# Nanobody substitutions against a bacterial phosphoglycerate mutase

The target is a bacterial 2,3-diphosphoglycerate-dependent phosphoglycerate mutase, and the binder is a 116-residue nanobody.

Target sequence: MSKLFIMRHAESEANQKNLLAGHQDFPLSAKGIADAESLAQLFLQNHAPPIAYCSPLVRALQTARPFVIPRPVPLIIDRRLIEQDIGIFAGKSYEDVEGDPLYEKDRTKRWDWLPPQGESYRMIAVRLTSFFKSLPADGPDCLVITHAVTMRVMSGLLNNTLPEYPSSIPKNGEIWEVDFHGLENIPSIKSLQFDSFAYMNSRA

Starting nanobody: QVQLVESGGGLVQPGGRLRLSCAASGFTFNGAYMQWYRQSPGTERELVAAILLIIDDIDYGDSVKGRFTISRDNAKTTVYLEMNSLKPEDTATYYCSARVRRTRYWGRGTQVTVSS

Computed backbone of the complex, before any changes:
Amino acid sequence: MSKLFIMRHAESEANQKNLLAGHQDFPLSAKGIADAESLAQLFLQNHAPPIAYCSPLVRALQTARPFVIPRPVPLIIDRRLIEQDIGIFAGKSYEDVEGDPLYEKDRTKRWDWLPPQGESYRMIAVRLTSFFKSLPADGPDCLVITHAVTMRVMSGLLNNTLPEYPSSIPKNGEIWEVDFHGLENIPSIKSLQFDSFAYMNSRA
Amino acid sequence: QVQLVESGGGLVQPGGRLRLSCAASGFTFNGAYMQWYRQSPGTERELVAAILLIIDDIDYGDSVKGRFTISRDNAKTTVYLEMNSLKPEDTATYYCSARVRRTRYWGRGTQVTVSS
């Protein structure tokens, strides 16, 4: 059994401006940079995963830096951890997409919804299943830095609730501790809490 | 009420073949993670094959890759295990398992014996 520490990146400039980022490579906001540093200090007091996997997007990489550089540990860039490609909607505000007939507002239909030039939740589940299968069941503890929609689909895989839309959305900087022993087994999953840090909600 | 009913076990000679069936009821079939396990006396249950039905993701235990095939029939809510090139080492009780959300269910098992 391995512990996976799965983290949504800290606040990005897109989060701050209420934009849909997708594959557009928005960096962390100034608050996001500070939060990532604070979270890393708190996390490393009690946890020391010897390896990290990270989305290739800059907001995830910036979030990872304070967790990996001080110790140092390997940081493996894994494209399977990237955010949903939301295609033509990348960079638009939530206001802009609300009136767009191509944007699927009904969350119960998101499983097969394919944003023009993007990817569906089903396609995300396929690449995340590949990611989890590449992890040995008895392997080392890992830090995994990724995105809100990606973690939403991870929750569905780990709890075997797909294609249902998950009821909870990870906050910026939120870390899940997962006792992982292969997707065929039921994991223990909990959100880590730190007394001196309050997670902030943002749209995903 | 969840039910998993295995069938198709029996006695077969080495090199032979069998097809196991697992008829499932009492849950939304496409939402299950269906699995075949096997167990010989004095051992722990070992994963043989798995299929995550919602995306058709299939996995096999190393000892059966290339010889066994898992498949499904949605209309019959049934999962199959085609076992080819059977060896004495495949002798075990075979169990169908379904993971539905955060709960695991087991069938009663079916015996497969590979012997001269």

The site combines a helical face of the target (including W111, R122, A125, V126, T129 and K133) with two stretches that are mostly loop, L157 to E164 and L183 to I189. Numbering is sequential along each chain, with no antibody scheme applied.

All structures and binding outcomes here are computed predictions, not measurements. Each variant is built on, and compared with, the best design so far, called the incumbent. Substitutions are always in the binder.

## L52->I

L52 in CDR2 only grazes the target's T129, L157 and N160. With isoleucine there, the variant is predicted to bind worse than the starting design.

I52 brushes T129 and L183, while the binder's I55 loses its packing on the target's R122. Branching nearer the backbone may disturb CDR2, though such faint contacts explain little.

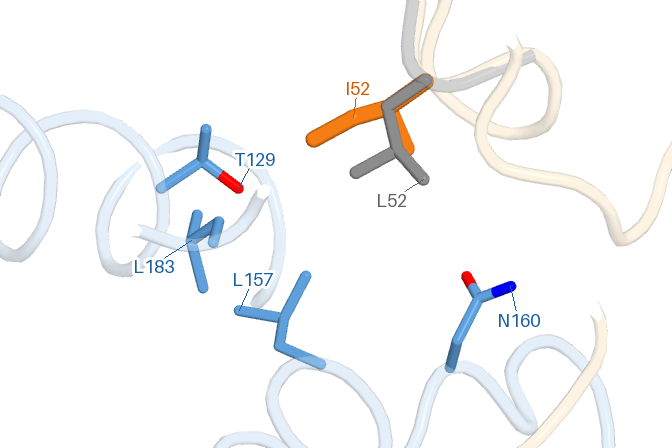
L52->I beside the target's T129, L157, N160 and L183, with the old side chain gray, the new one orange and target residues blue. These views use one predicted model apiece and draw its polar contacts as dashes; a bond that most other predictions lack is treated as absent in the text.

## Y33->R and I55->V

Y33 in CDR1 packs against the target's L183 and E184, and I55 in CDR2 lies across W111, R122, A125, V126 and T129. Changing both is computed to be unfavorable.

R33 hydrogen bonds to N160 and the backbones of L157 and L183, but the binder's R99 loses its bonds to the L158 and L183 backbones. The shorter V55 no longer reaches W111 or R122. Either lost packing or competition between the arginines could be responsible.

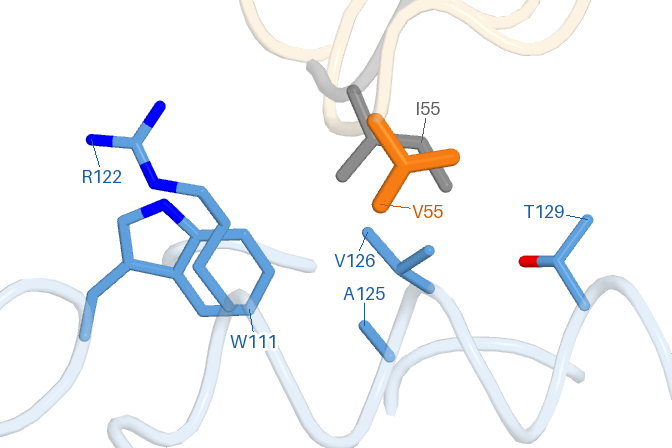
I55->V with the target's W111, R122, A125, V126 and T129.

## I54->A and I58->T

In CDR2, I54 packs on the target's W111 and P163 and bonds to R122 through its backbone, while I58 hardly meets K133. Predicted binding is much weaker for this pair.

A54 keeps the backbone bond and touches W111 and L162, but loses P163. T58 gains a backbone hydrogen bond to K133. Alanine probably underfills a hydrophobic patch, although the two effects are not separated. The starting design remains the incumbent.

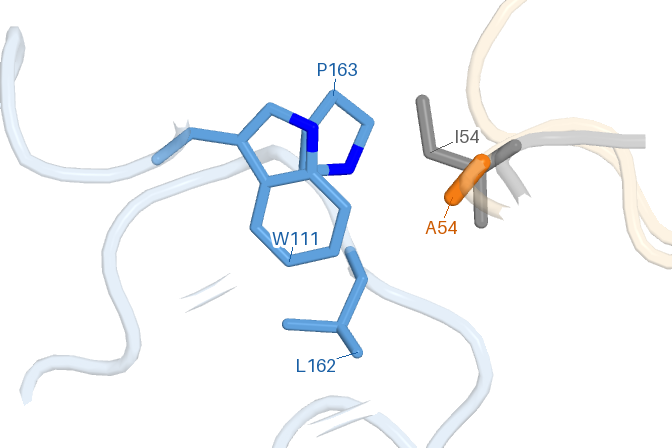
I54->A near the target's W111, L162 and P163.

## N30->R and R99->L

N30 in CDR1 has no steady target contact. R99 in CDR3 hydrogen bonds to the target backbone at L158, L183 and N185, bonds to N160 through its own backbone, and packs on I186. The variant ranks higher and becomes the incumbent.

L99 trades those bonds for packing against N160, E184, N185 and I186, while R30 just skims W111, D112 and P163. Leucine may fill the space without the cost of stripping water from a charged group, but this pair alone cannot assign credit.

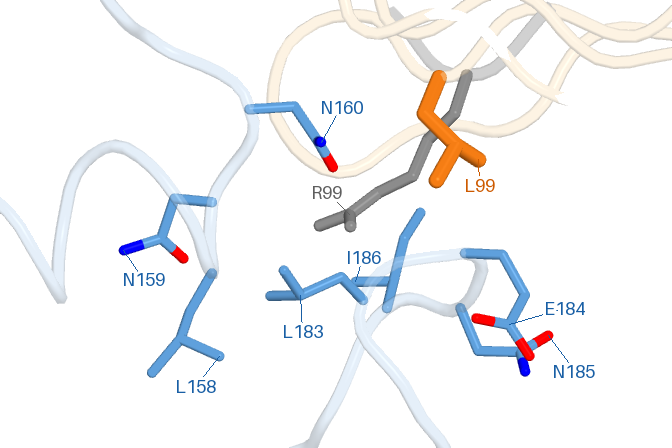
R99->L among the target's L158 to N160 and L183 to I186.

## I55->L and D59->T

I55 covers the target's helical patch around W111 and V126, and D59, also in CDR2, rests against K133. This variant is predicted to bind better, so both substitutions are carried forward.

L55 keeps W111, R122, A125 and V126 while releasing T129, and T59 hydrogen bonds to K133. The gain could come from leucine's shape, threonine's hydroxyl or both.

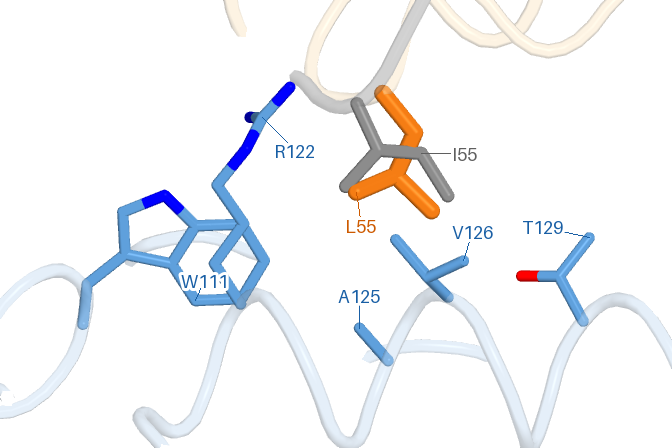
I55->L against the target's W111, R122, A125, V126 and T129.

## R30->N and R101->G

R30 lightly touches the target's W111 and P163. R101 in CDR3 bonds to N160 through its backbone, packs on T161 and forms a salt bridge with E164. The variant ranks lower, and neither change is kept.

N30 makes no steady contact, and G101 retains only a backbone bond to N160. Losing the salt bridge and packing is a plausible cause, and glycine may also loosen the loop.

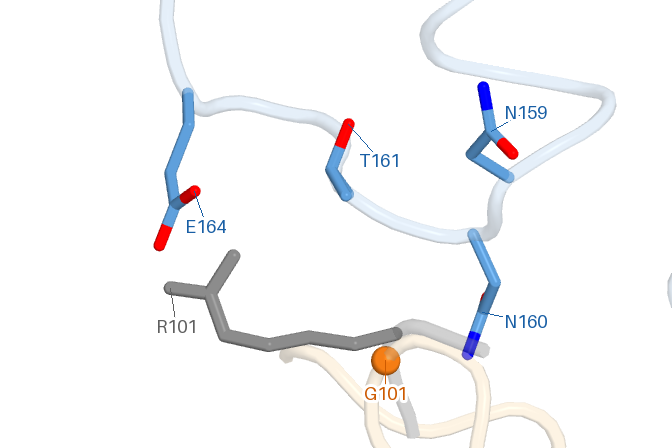
R101->G alongside the target's N159, N160, T161 and E164.

## Y33->R

Y33, still packed on the target's L183 and E184, now changes alone. Predicted binding is stronger, and R33 joins the incumbent.

The arginine preserves both packing contacts and adds a salt bridge to E184 and a hydrogen bond to the L183 backbone. The binder's Q35 also gains a hydrogen bond to E184. Earlier, R33 came with V55 and R99 and formed no such bridge. Its benefit therefore seems to depend on context, perhaps on having no second arginine competing for the same backbone.

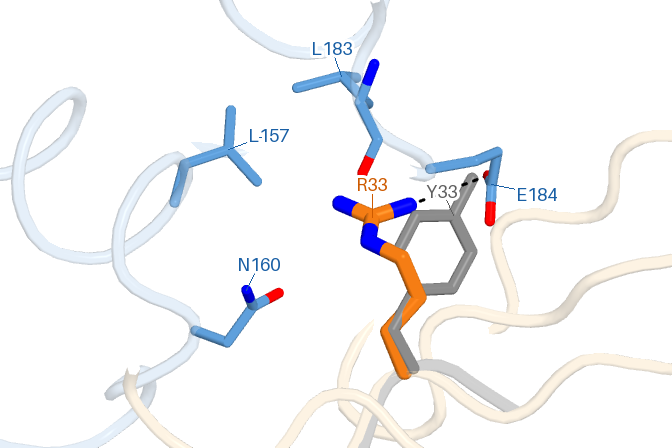
Y33->R with the target's L157, N160, L183 and E184.

## D57->L

D57 in CDR2 packs on the target's T129 and forms a salt bridge with K133. Leucine here is computed to be strongly unfavorable.

L57 still touches T129 but cannot pair with the lysine. The binder's R33 also loses its salt bridge to E184 and bonds to the L157 backbone. The aspartate may help set the position of the whole interface.

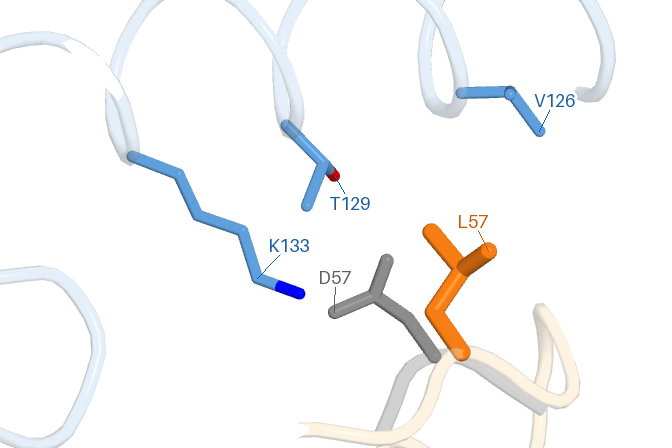
D57->L next to the target's V126, T129 and K133.

## I54->V and L99->R

I54 sits on the target's W111 and P163, with its backbone bonded to R122, and L99 packs against N160 and E184 to I186. Together these substitutions are predicted to bind worse.

V54 touches W111, L162 and P163 but loses the R122 bond. R99 recovers its original hydrogen bonds, while the binder's L55 loses contact with V126. Either substitution could account for the decline.

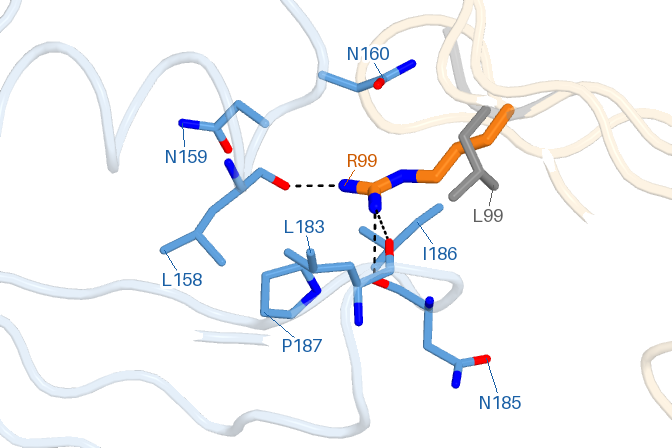
L99->R amid the target's L158 to N160, L183 and N185 to P187.

## R30->Y and I54->M

R30 skims the target's W111, D112 and P163, beside the patch that I54 occupies. This variant ranks far below the incumbent.

Y30 hydrogen bonds to R122, and M54 keeps isoleucine's contacts while adding L162. However, the binder's L55 loses R122 and V126, and its Q35 loses the bond to the E184 backbone. The new side chains may gain their contacts by displacing their neighbors.

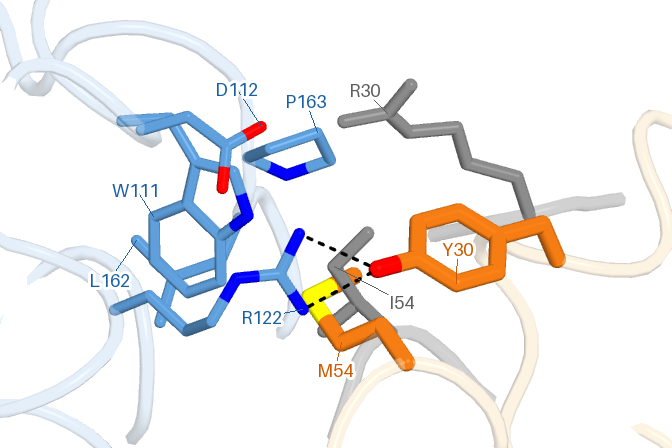
I54->M and R30->Y around the target's W111, D112, R122, L162 and P163.

## R102->N and R104->Y

In CDR3, R102 hydrogen bonds to the target's N159 and the P187 backbone and packs on N159 and I186. R104 bonds to N185 and the E184 backbone. With both replaced, predicted binding is far weaker.

The variant cannot be placed on the target with confidence, so its contacts are unknown. At least one of these long hydrogen bond donors probably helps anchor CDR3.

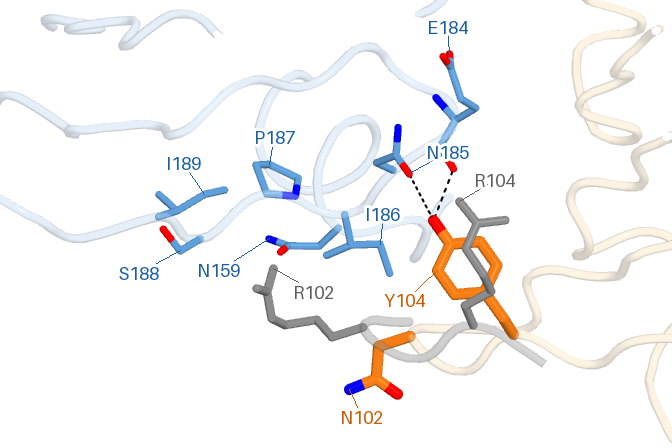
R102->N and R104->Y with the target's N159 and E184 to I189.

## R30->V and T59->E

R30 has only glancing contacts around the target's W111, and T59 hydrogen bonds to K133. The combination is computed to be unfavorable.

V30 makes no steady contact, E59 forms a salt bridge with K133, and the binder's L55 comes off R122. Since the binder's D57 already pairs with that lysine, a second acid may add little, though the loss could equally come from position 30.

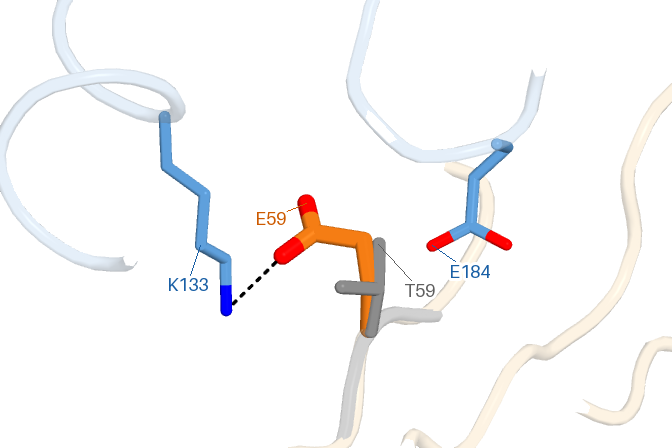
T59->E near the target's K133 and E184.

## R30->S and I54->E

R30 sits at the edge of the target's W111 and P163, where I54 packs. The variant is predicted to bind worse.

S30 has no steady partner. E54 keeps the packing and backbone bond, and adds a hydrogen bond to W111 and a salt bridge with R122. Meanwhile, the binder's R33 loses its bridge to E184. That loss, or the cost of putting a charge on a hydrophobic patch, may outweigh the new bonds.

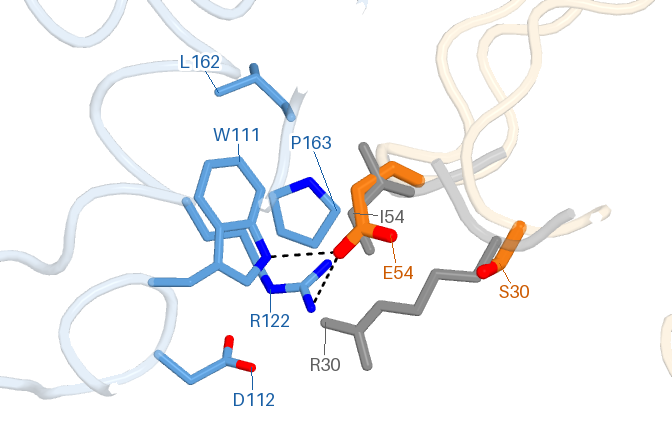
I54->E and R30->S by the target's W111, D112, R122, L162 and P163.

## L99->R

L99, packed against the target's N160, E184, N185 and I186, now reverts alone. The variant ranks lower.

R99 again bonds to the L158, L183 and N185 backbones, but the binder's Q35 loses its bond to the E184 backbone and its L55 loses V126. This isolates a preference for leucine in the incumbent. Arginine's extra bonds apparently do not repay the cost of housing its charge near the binder's R33.

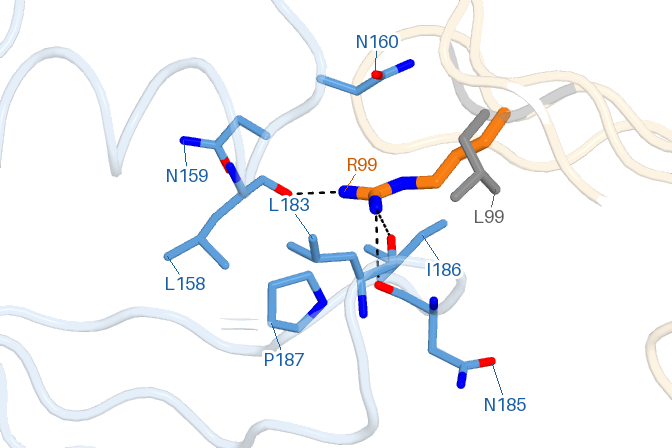
L99->R with the target's L158 to N160, L183 and N185 to P187.

## L55->I and L99->R

L55 packs on the target's W111, R122, A125 and V126, and L99 lies between N160 and I186. Reverting both is predicted to weaken binding sharply.

I55 exchanges R122 for T129. R99 keeps I186 and its backbone bond to N160 without regaining its other bonds, and the binder's R33 loses its bond to L183. The drop exceeds that for L99->R alone, suggesting that leucine's shape suits position 55 better, at least in this background.

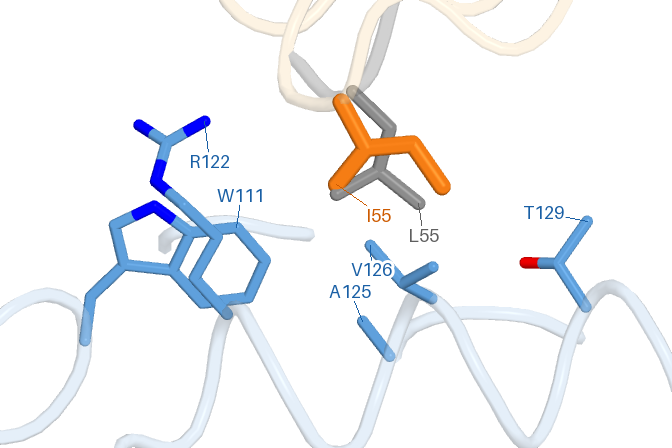
L55->I over the target's W111, R122, A125, V126 and T129.

## D57->Y

D57 touches the target's T129 and pairs with K133. With tyrosine in its place, the variant is predicted to bind much worse.

Y57 packs on T129 and S130, but the K133 salt bridge disappears, as does the one between the binder's R33 and E184. Leucine had much the same effect, which suggests that nonpolar or aromatic packing cannot replace this charge.

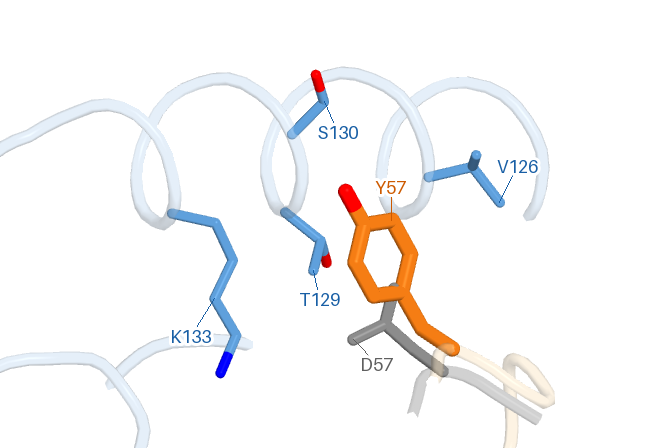
D57->Y beside the target's V126, T129, S130 and K133.

## G31->I and I54->A

G31 in CDR1 lies in faint contact with the target's N160, L162 and P163, while I54 packs on W111 and P163. The pair is computed to be unfavorable.

I31 packs against L162, P163 and E164. A54 touches L162 and keeps its backbone bond to R122, but leaves W111 and P163, and the binder's L55 loses R122. New packing from CDR1 seems not to compensate, although I31 may carry its own cost.

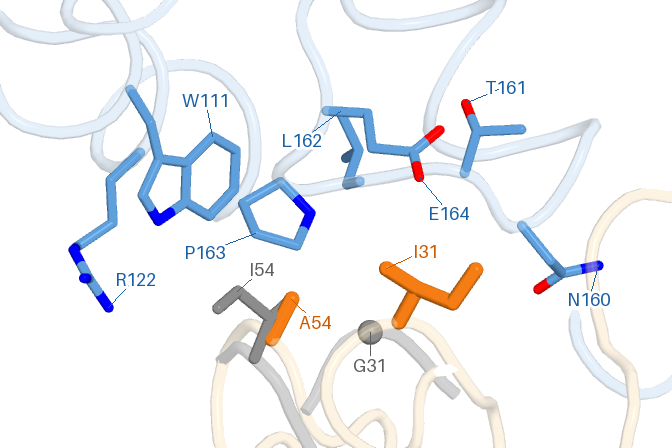
I54->A and G31->I with the target's W111, R122 and N160 to E164.

## The resulting design

The best design overall carries N30->R, Y33->R, I55->L, D59->T and R99->L. It is predicted to bind far better than the start, and its modelled interface is confident.

Final nanobody: QVQLVESGGGLVQPGGRLRLSCAASGFTFRGARMQWYRQSPGTERELVAAILLILDDITYGDSVKGRFTISRDNAKTTVYLEMNSLKPEDTATYYCSALVRRTRYWGRGTQVTVSS

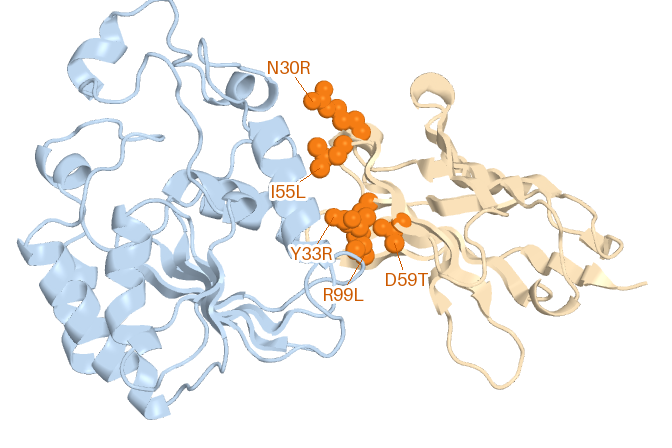
The final complex, with the target pale blue, the binder pale orange and side chains that differ from the start as orange spheres.

## What this target wants

On the helical face, the predictions favor aliphatic side chains of the right shape: binder I54 on target W111 and P163, and L55 across W111, R122, A125 and V126. Every variant replacing I54 ranks lower, though each includes a second substitution. The target's K133 favors an acid at binder position 57, with T59 offering a neutral hydrogen bond nearby.

Around the target's E184, the predictions favor binder R33 for charge pairing, Q35 for hydrogen bonds and L99 for packing, with framework L47 also in contact. CDR3 arginines at 101, 102 and 104 reach the target's E164, N159 and N185 respectively and look worth keeping, though none is changed alone. R30 is retained, but its own contribution is unproven.

The predictions argue against hydrophobic replacements for D57, arginine at 99 alongside R33, isoleucine at 52, and removing R102 and R104 together. A new hydrogen bond or salt bridge also deserves little trust when established contacts elsewhere are lost with it.